Designing a helical minibinder for an LpdD-like chaperone-like domain

A protein surface built mainly from strands poses two chemical problems at once. Its nonpolar side chains must be covered closely, while any polar groups buried alongside them need partners to replace the water they lose. The target here, an LpdD-like chaperone-like domain-containing protein from Paenibacillaceae, presented such a surface, bordered by loops and charged residues. All structures and changes in binding described here were predicted by computation, and none was measured.

Target sequence: MSSQKIDSKWSEAIRIRSIRMGVDVAFIVTGGKAHIGAAATAYWSEDGNVRVNALSLPGHREEELAAELATMASRSLRRTVAVVAGLHFEQPTKQDIEAIVAEARNKMKQVLNGESGTTE

Starting binder sequence: HSSRDYLDPNSPAFKRFVRRLAEALQEALGDELSPEEIEEAARKVALILVQIMREHGLDEQLEEWFEQ

This is the structural model for those sequences.
């Protein structure tokens, strides 16, 4: 799917904001009920690989998404990246969760390509 | 100022970091959360970031982030 206009059910529900951290960056990823549930940090190790770690509050599943988004952003920006995720929707189906994750990935790709200002 | 201000949540450096996070959260969540809820979320985020970055030995990055 190459156009966000065709399949954007979750596009308005998911937002990404960046925070400059010196030469590094943090991203705040939110959607639905605004409650922070996880964070991740990704960085470039001396061996040329991106390393990531994440932590979540009990009962939350955002840590995998936060880790994935941090990894994507760190690879793209070649910097240390933090991602803070607060994605909570009432009673999502498994299909809803998959769509939410896919849209969060798409939004991060847009932000990394410099398109985030056009989607607000 | 000096070493490891990020370990003390009452330090001025830690409070400044929380304020910067709160400003970003206000932009993202200000329509949904009160100022008190934003501040609490920002503090929680700061503590989580310090924890995971320290576990990876990223103390220099933390110092730099907290000096901003």
């Amino acid at each position: 799917m190459s156009s966000q206009k065709i399949d954007s059910k979750w596009s308005e529900a998911i937002r990404i904001r960046s925070i400059r951290m010196g030469v590094d960056v943090a991203f705040i990823v939110t959607g639905g009920k605004a409650h922070i549930g996880a964070a991740a940090t990704a960085y470039w190790s001396e061996d040329g690989n991106v390393r990531v770690n994440a932590l979540s509050l009990p009962g939350h599943r955002e840590e995998e998404l936060a880790a994935e988004l941090a990894t994507m952003a760190s690879r793209s920006l070649r910097r240390t990246v933090a991602v803070v995720a607060g994605l909570h929707f009432e009673q999502p189906t498994k299909q809803d969760i998959e769509a939410i994750v896919a849209e969060a990935r798409n939004k991060m790709k847009q932000v990394l390509n410099g398109e985030s200002g056009t989607t607000e | 100022h000096s070493s490891r201000d990020y370990l003390d949540p009452n330090s001025p450096a830690f409070k400044r970091f929380v304020r910067r996070l709160a400003e970003a959260l206000q932009e993202a969540l200000g329509d949904e959360l009160s100022p008190e809820e934003i501040e609490e979320a920002a503090r929680k985020v700061a503590l989580i970031l310090v924890q995971i970055m320290r576990e990876h030995g990223l103390d220099e990055q933390l110092e730099e982030w907290f000096e901003q």

The 68-residue binder had three helices. The first lay over target I19, M21 and I28, the second ran from target I36 toward Y43, and the third set binder W65 against target M21, D24, T80 and A82. Each step mutated the current lead, initially this starting design, and was compared with it.

Step 1. Changing R to G at position 20, in the first helix, left the predicted likelihood of binding about the same. The arginine had only grazed target R20 and M21, so there may have been little to lose. The variant could not be placed on the target reliably, however, and the mutation was not kept.

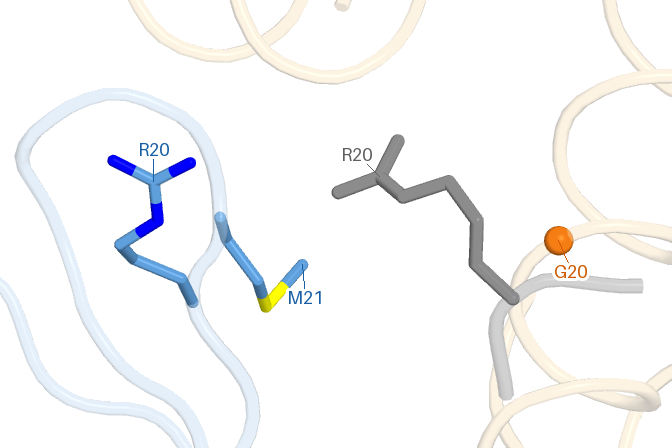
R to G at binder position 20 beside target R20 and M21, with the old side chain in gray, the new in orange and target residues in blue. Only one of the repeated predictions is pictured each time, with dashes for its possible hydrogen bonds; the text counts only contacts that most of the models share.

Step 2. With E to L at position 55, in the second helix, the binder was about as likely to bind, by the model. Leucine could not keep the glutamate's hydrogen bond to target N53 and hardly reached that residue. Elsewhere, binder E27 gained a salt bridge to target R17, while binder A28 lost a backbone hydrogen bond to target R15. These changes may have offset one another, and the lead stood.

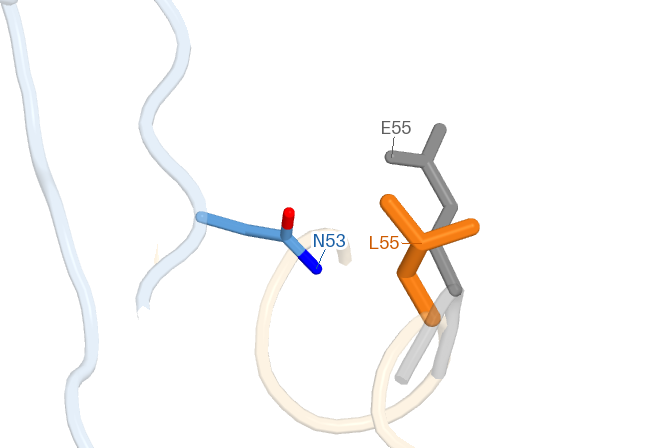
E to L at binder position 55, with target N53.

Step 3. Two mutations in the second helix, L to M at position 49 and I to L at position 52, together made no clear difference to predicted binding. Position 49 went from marginal contacts to resting on target V84. Position 52 kept target A39, T41 and A54, exchanging L55 for A40 and N53. Binder M53 also reached target T80, and binder H56 formed hydrogen bonds to target T41, including its backbone. The added contacts brought no evident benefit, and neither mutation was retained.

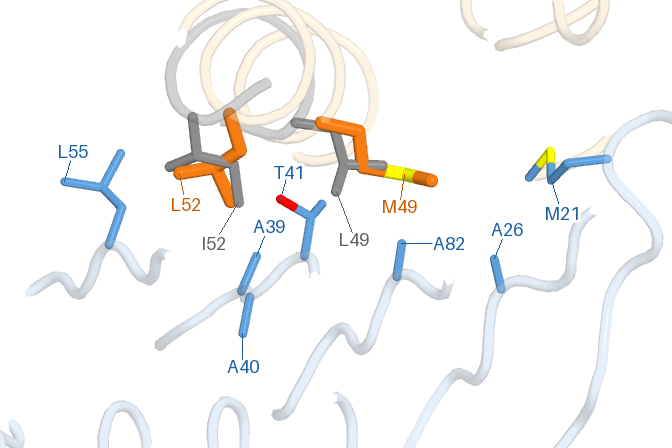
L to M at binder position 49 and I to L at position 52, with target residues including A39, T41, L55 and A82.

Step 4. Replacing F with K at position 17 made the binder less likely to bind, by the model. The phenylalanine, in the first helix, had lain against target M21, and the variant had no dependable placement. A charged lysine was probably a poor substitute for an aromatic ring beside methionine. F17 stayed.

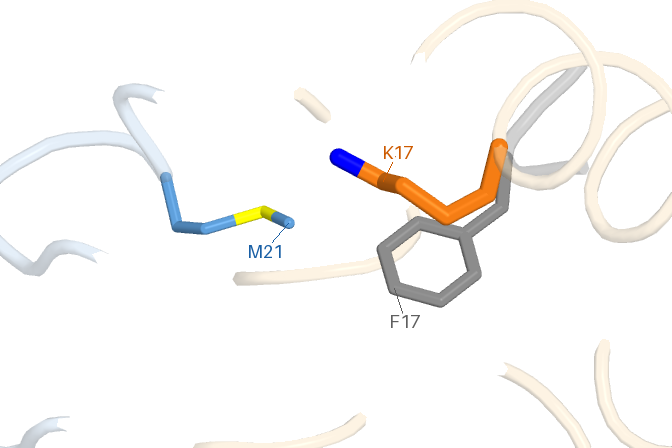
F to K at binder position 17 near target M21, with the variant laid onto the earlier design's pose.

Step 5. The model rated binding less likely after L to V at position 25 and Q to H at position 68. The leucine, in the first helix, had contacted target I28, and the terminal glutamine had rested on target G22. The variant's position was uncertain. Valine's shorter reach and weaker helix preference might have mattered, but the two effects could not be separated, and both mutations were dropped.

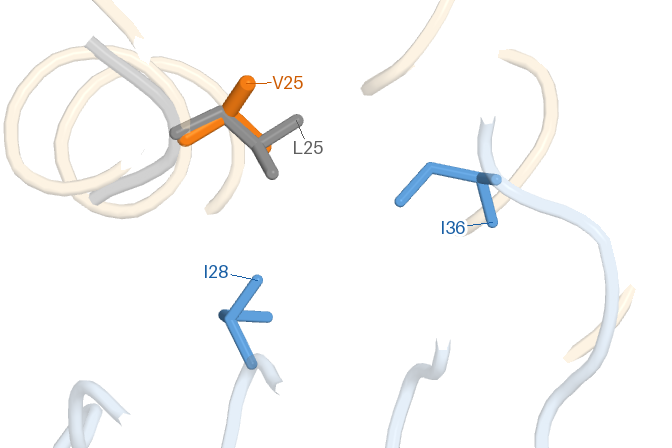
L to V at binder position 25 near target I28 and I36, with the variant laid onto the earlier design's pose.

Step 6. A to W at position 28 lowered the predicted likelihood of binding. The alanine had sat in the first helix, close enough to target R15 for a backbone hydrogen bond. No trustworthy complex emerged with tryptophan, whose double ring may have been too large for that spot. The lead kept its alanine.

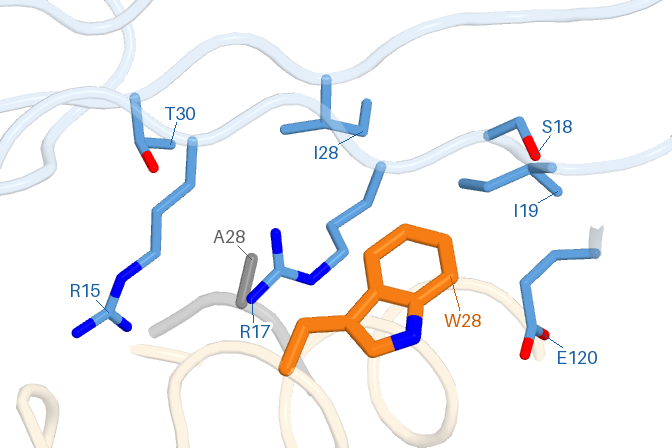
A to W at binder position 28, with target residues including R15, R17, I28 and T30.

Step 7. After L to A at position 21, the binder was less likely to bind, by the model. This first-helix leucine had only brushed target I19 and M21, so its interface contacts explained little, and the variant's docking was uncertain. The leucine may have supported the binder's own fold, and it was retained.

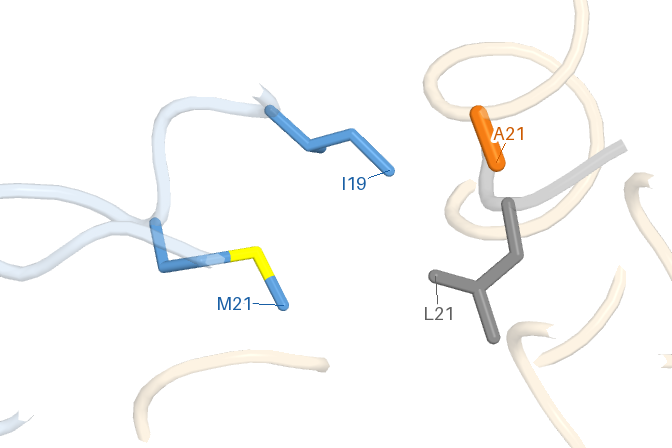
L to A at binder position 21, with target I19 and M21.

Step 8. H to Q at position 56 made the binder much more likely to bind, by the model. The histidine, in the second helix, had lain against target Y43 and N53 and hydrogen-bonded to N53. Glutamine kept both neighbors, added contact with target T41, and hydrogen-bonded to the T41 backbone instead. Its flexible amide probably suited that backbone well, although histidine had made such a bond in step 3 without a gain, so fit may have mattered too. This variant became the current lead.

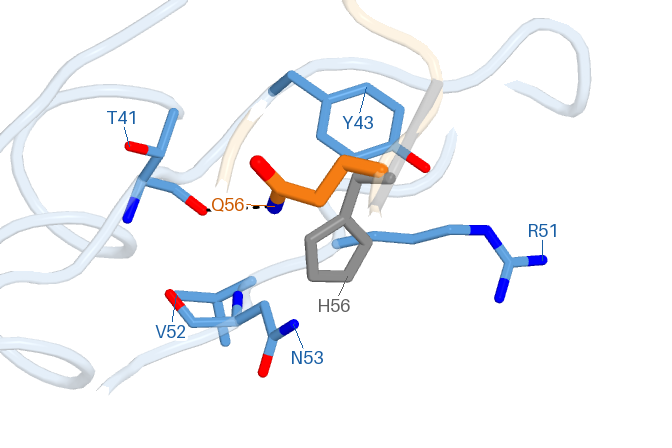
H to Q at binder position 56, with target residues including T41, Y43 and N53.

Step 9. Predicted binding was essentially unchanged by L to M at position 29, in the first helix. Methionine preserved the leucine's contacts with target T30 and A34 and extended to I36, while binder E32 lost a hydrogen bond to the target A34 backbone. The extra reach offered no net advantage and was not adopted.

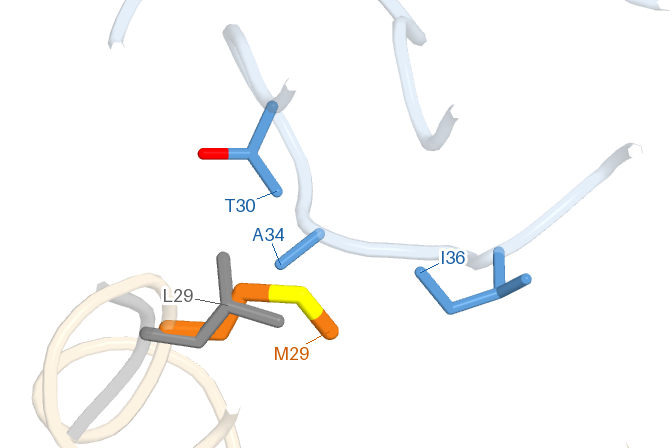
L to M at binder position 29, with target T30, A34 and I36.

Step 10. With L to Y at position 29, the model found binding about as likely as before. Tyrosine also covered target T30 and A34, and it added a hydrogen bond to the target H35 backbone. A bond at this loop may have done little more than replace one to water. The position appeared tolerant of different large side chains, and leucine remained.

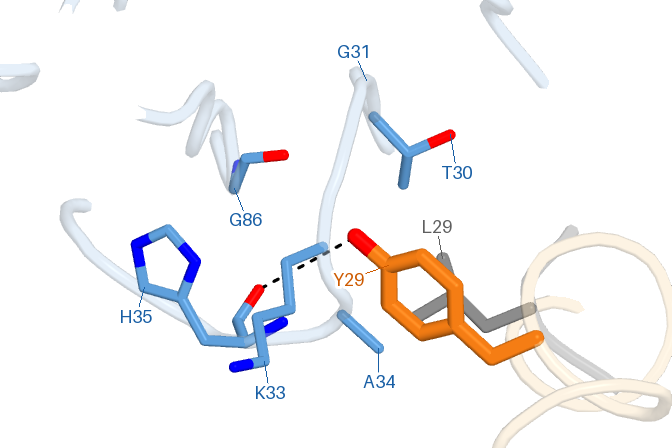
L to Y at binder position 29, with target residues including T30, A34 and H35.

Step 11. A to Q at position 41, in the second helix, made binding more likely, by the model. Alanine had scarcely reached target I36, whereas glutamine lay against H35 and I36 and hydrogen-bonded to the I36 backbone. Binder L25 also gained contact with target I36, although binder E32 lost its bond to the target A34 backbone. The longer side chain apparently filled a gap while satisfying a backbone group. Q41 joined Q56 in the current lead.

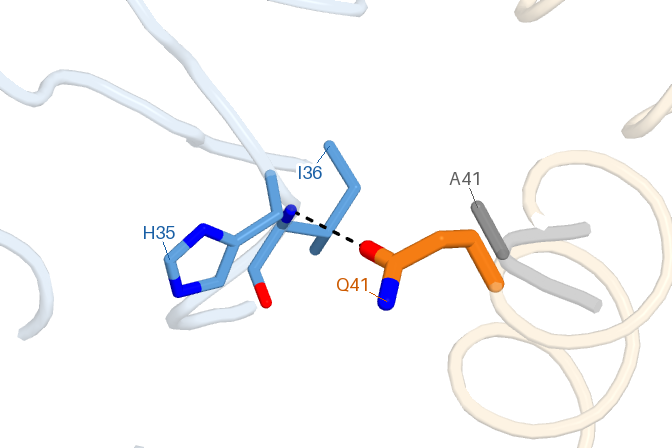
A to Q at binder position 41, with target H35 and I36.

Step 12. Combining E to W at position 27 with I to Q at position 52 left the binder much less likely to bind, by the model. In the first helix, tryptophan spread over target R15, I16 and R17 but gave up the glutamate's salt bridge to R17. In the second, isoleucine had covered target A39, N53, A54 and L55. Glutamine kept only L55 as a packing partner and hydrogen-bonded to T41 and the A39 backbone. The lost charge pair, the reduced nonpolar cover or both could have been responsible. Neither mutation was kept.

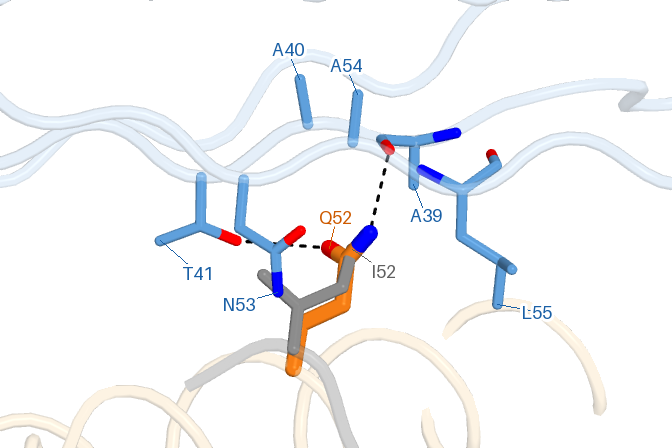
I to Q at binder position 52, with target residues including A39, T41, A54 and L55.

Step 13. A to V at position 28 left the binder no more or less likely to bind, by the model. In the current lead, alanine lay only loosely near target R17 and T30, while valine settled against R15 and T30. Together with step 6, this suggested room for a modest side chain but no reward for filling it. The lead was unchanged.

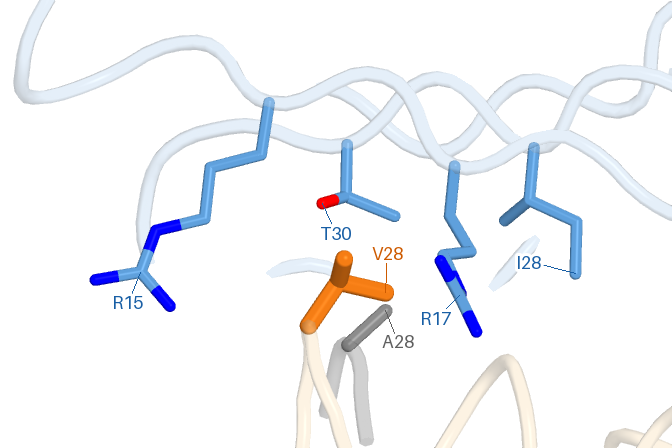
A to V at binder position 28, with target R15, R17, I28 and T30.

Step 14. Binding became less likely, by the model, with V to A at position 18. Neither residue at this first-helix position made a lasting contact with the target, so the interface did not explain the result. A loss of packing within the binder was one possibility. V18 stayed.

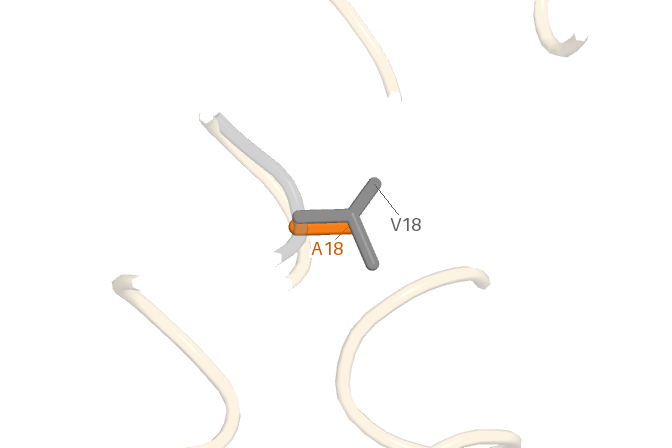
V to A at binder position 18, with no target residue close enough to be drawn.

Step 15. Q to L at position 56 with W to I at position 65 sharply reduced the predicted likelihood of binding. Leucine could not supply the glutamine's hydrogen bond to the target T41 backbone. In the third helix, isoleucine lacked both the broad ring that had covered target M21, D24, T80 and A82 and the ring NH that had bonded to D24. The variant had no reliable placement, and the loss could not be assigned to either mutation alone. Both were discarded.

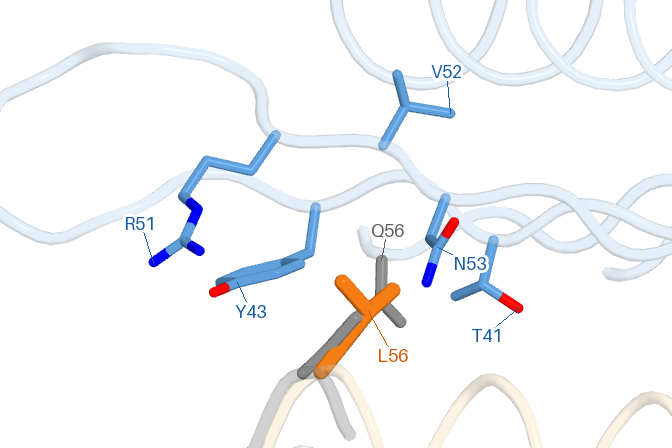
Q to L at binder position 56, with target residues including T41, Y43 and N53.

Step 16. With I to M at position 48 and Q to R at position 61, the binder was more likely to bind, by the model. In the second helix, methionine kept the isoleucine's contact with target L55 and also reached A39. In the third, glutamine had been only loosely near target D24 and T80, whereas arginine formed a salt bridge with D24, an acid that also lay close to binder E64. Binder Q41 lost its packing against target I36. Better nonpolar cover and better charge pairing were both plausible causes, and the two mutations entered the current lead together.

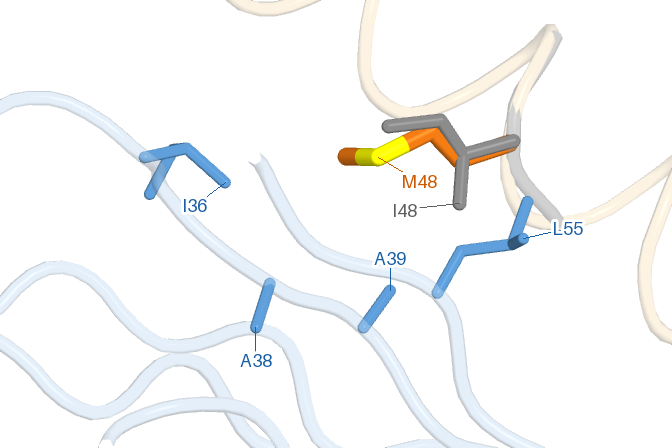
I to M at binder position 48, with target I36, A38, A39 and L55.

Step 17. Q to I at position 56 made the binder much less likely to bind, by the model. Isoleucine still touched target T41, Y43 and N53, but the hydrogen bond to the T41 backbone was gone. Binder I52 gained contacts with target A40 and T41, binder E55 bonded to target N53, and binder W65 lost target T80. This single mutation suggested that covering the same residues could not replace a well-placed amide. Q56 was retained.

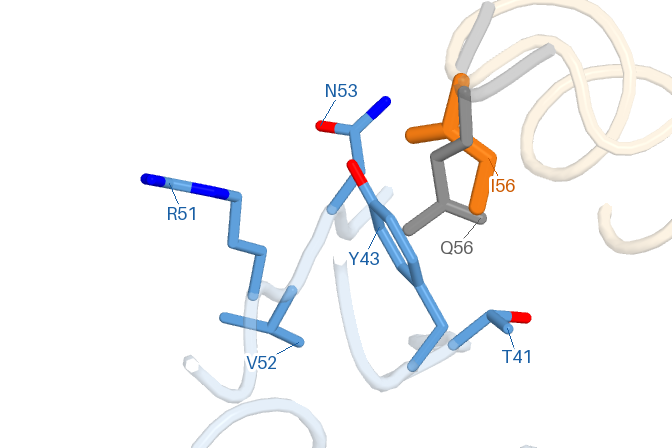
Q to I at binder position 56, with target residues including T41, Y43 and N53.

The best design was the lead from step 16, which carried Q41, M48, Q56 and R61. By the model, it was much more likely to bind than the starting design, and its interface was predicted with confidence.

Final binder sequence: HSSRDYLDPNSPAFKRFVRRLAEALQEALGDELSPEEIEEQARKVALMLVQIMREQGLDERLEEWFEQ

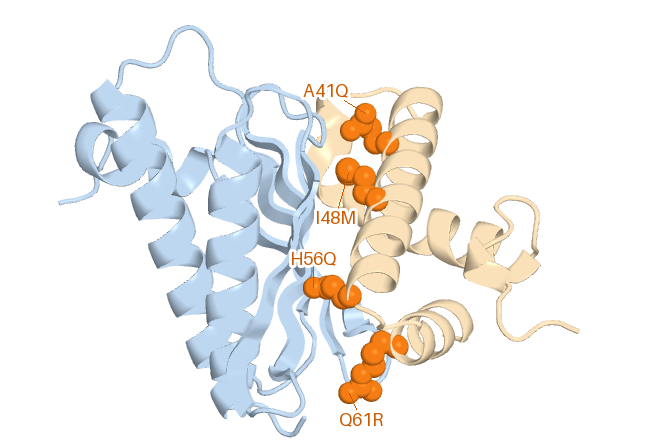
The whole final complex, with the target in pale blue, the binder in pale orange and the side chains that differ from the start as orange spheres.

For this target, the predictions favored a nonpolar center flanked by side chains that hydrogen-bond to the target backbone. The clearest preferences were for glutamine at binder position 56, facing target T41, and at position 41, facing target I36. Between them, binder V45 covered target I36 and V84, while M48 and I52 covered target A39 and L55. Aromatic binder residues F17 and W65 met target M21, and binder L25 met target I28. At the edges, binder E27 and R61 paired with target R17 and D24. Of these packing and charged residues, only F17 was tested alone.

The predictions argued against a nonpolar residue at binder position 56, lysine at 17, a bulky ring at 28, and trimming L21 or V18 despite their slight or absent target contact. Paired mutations also urged caution about making position 52 polar, removing the charge at 27, or shrinking 25 or 65. Extra contacts at positions 28 and 29 brought no predicted gain.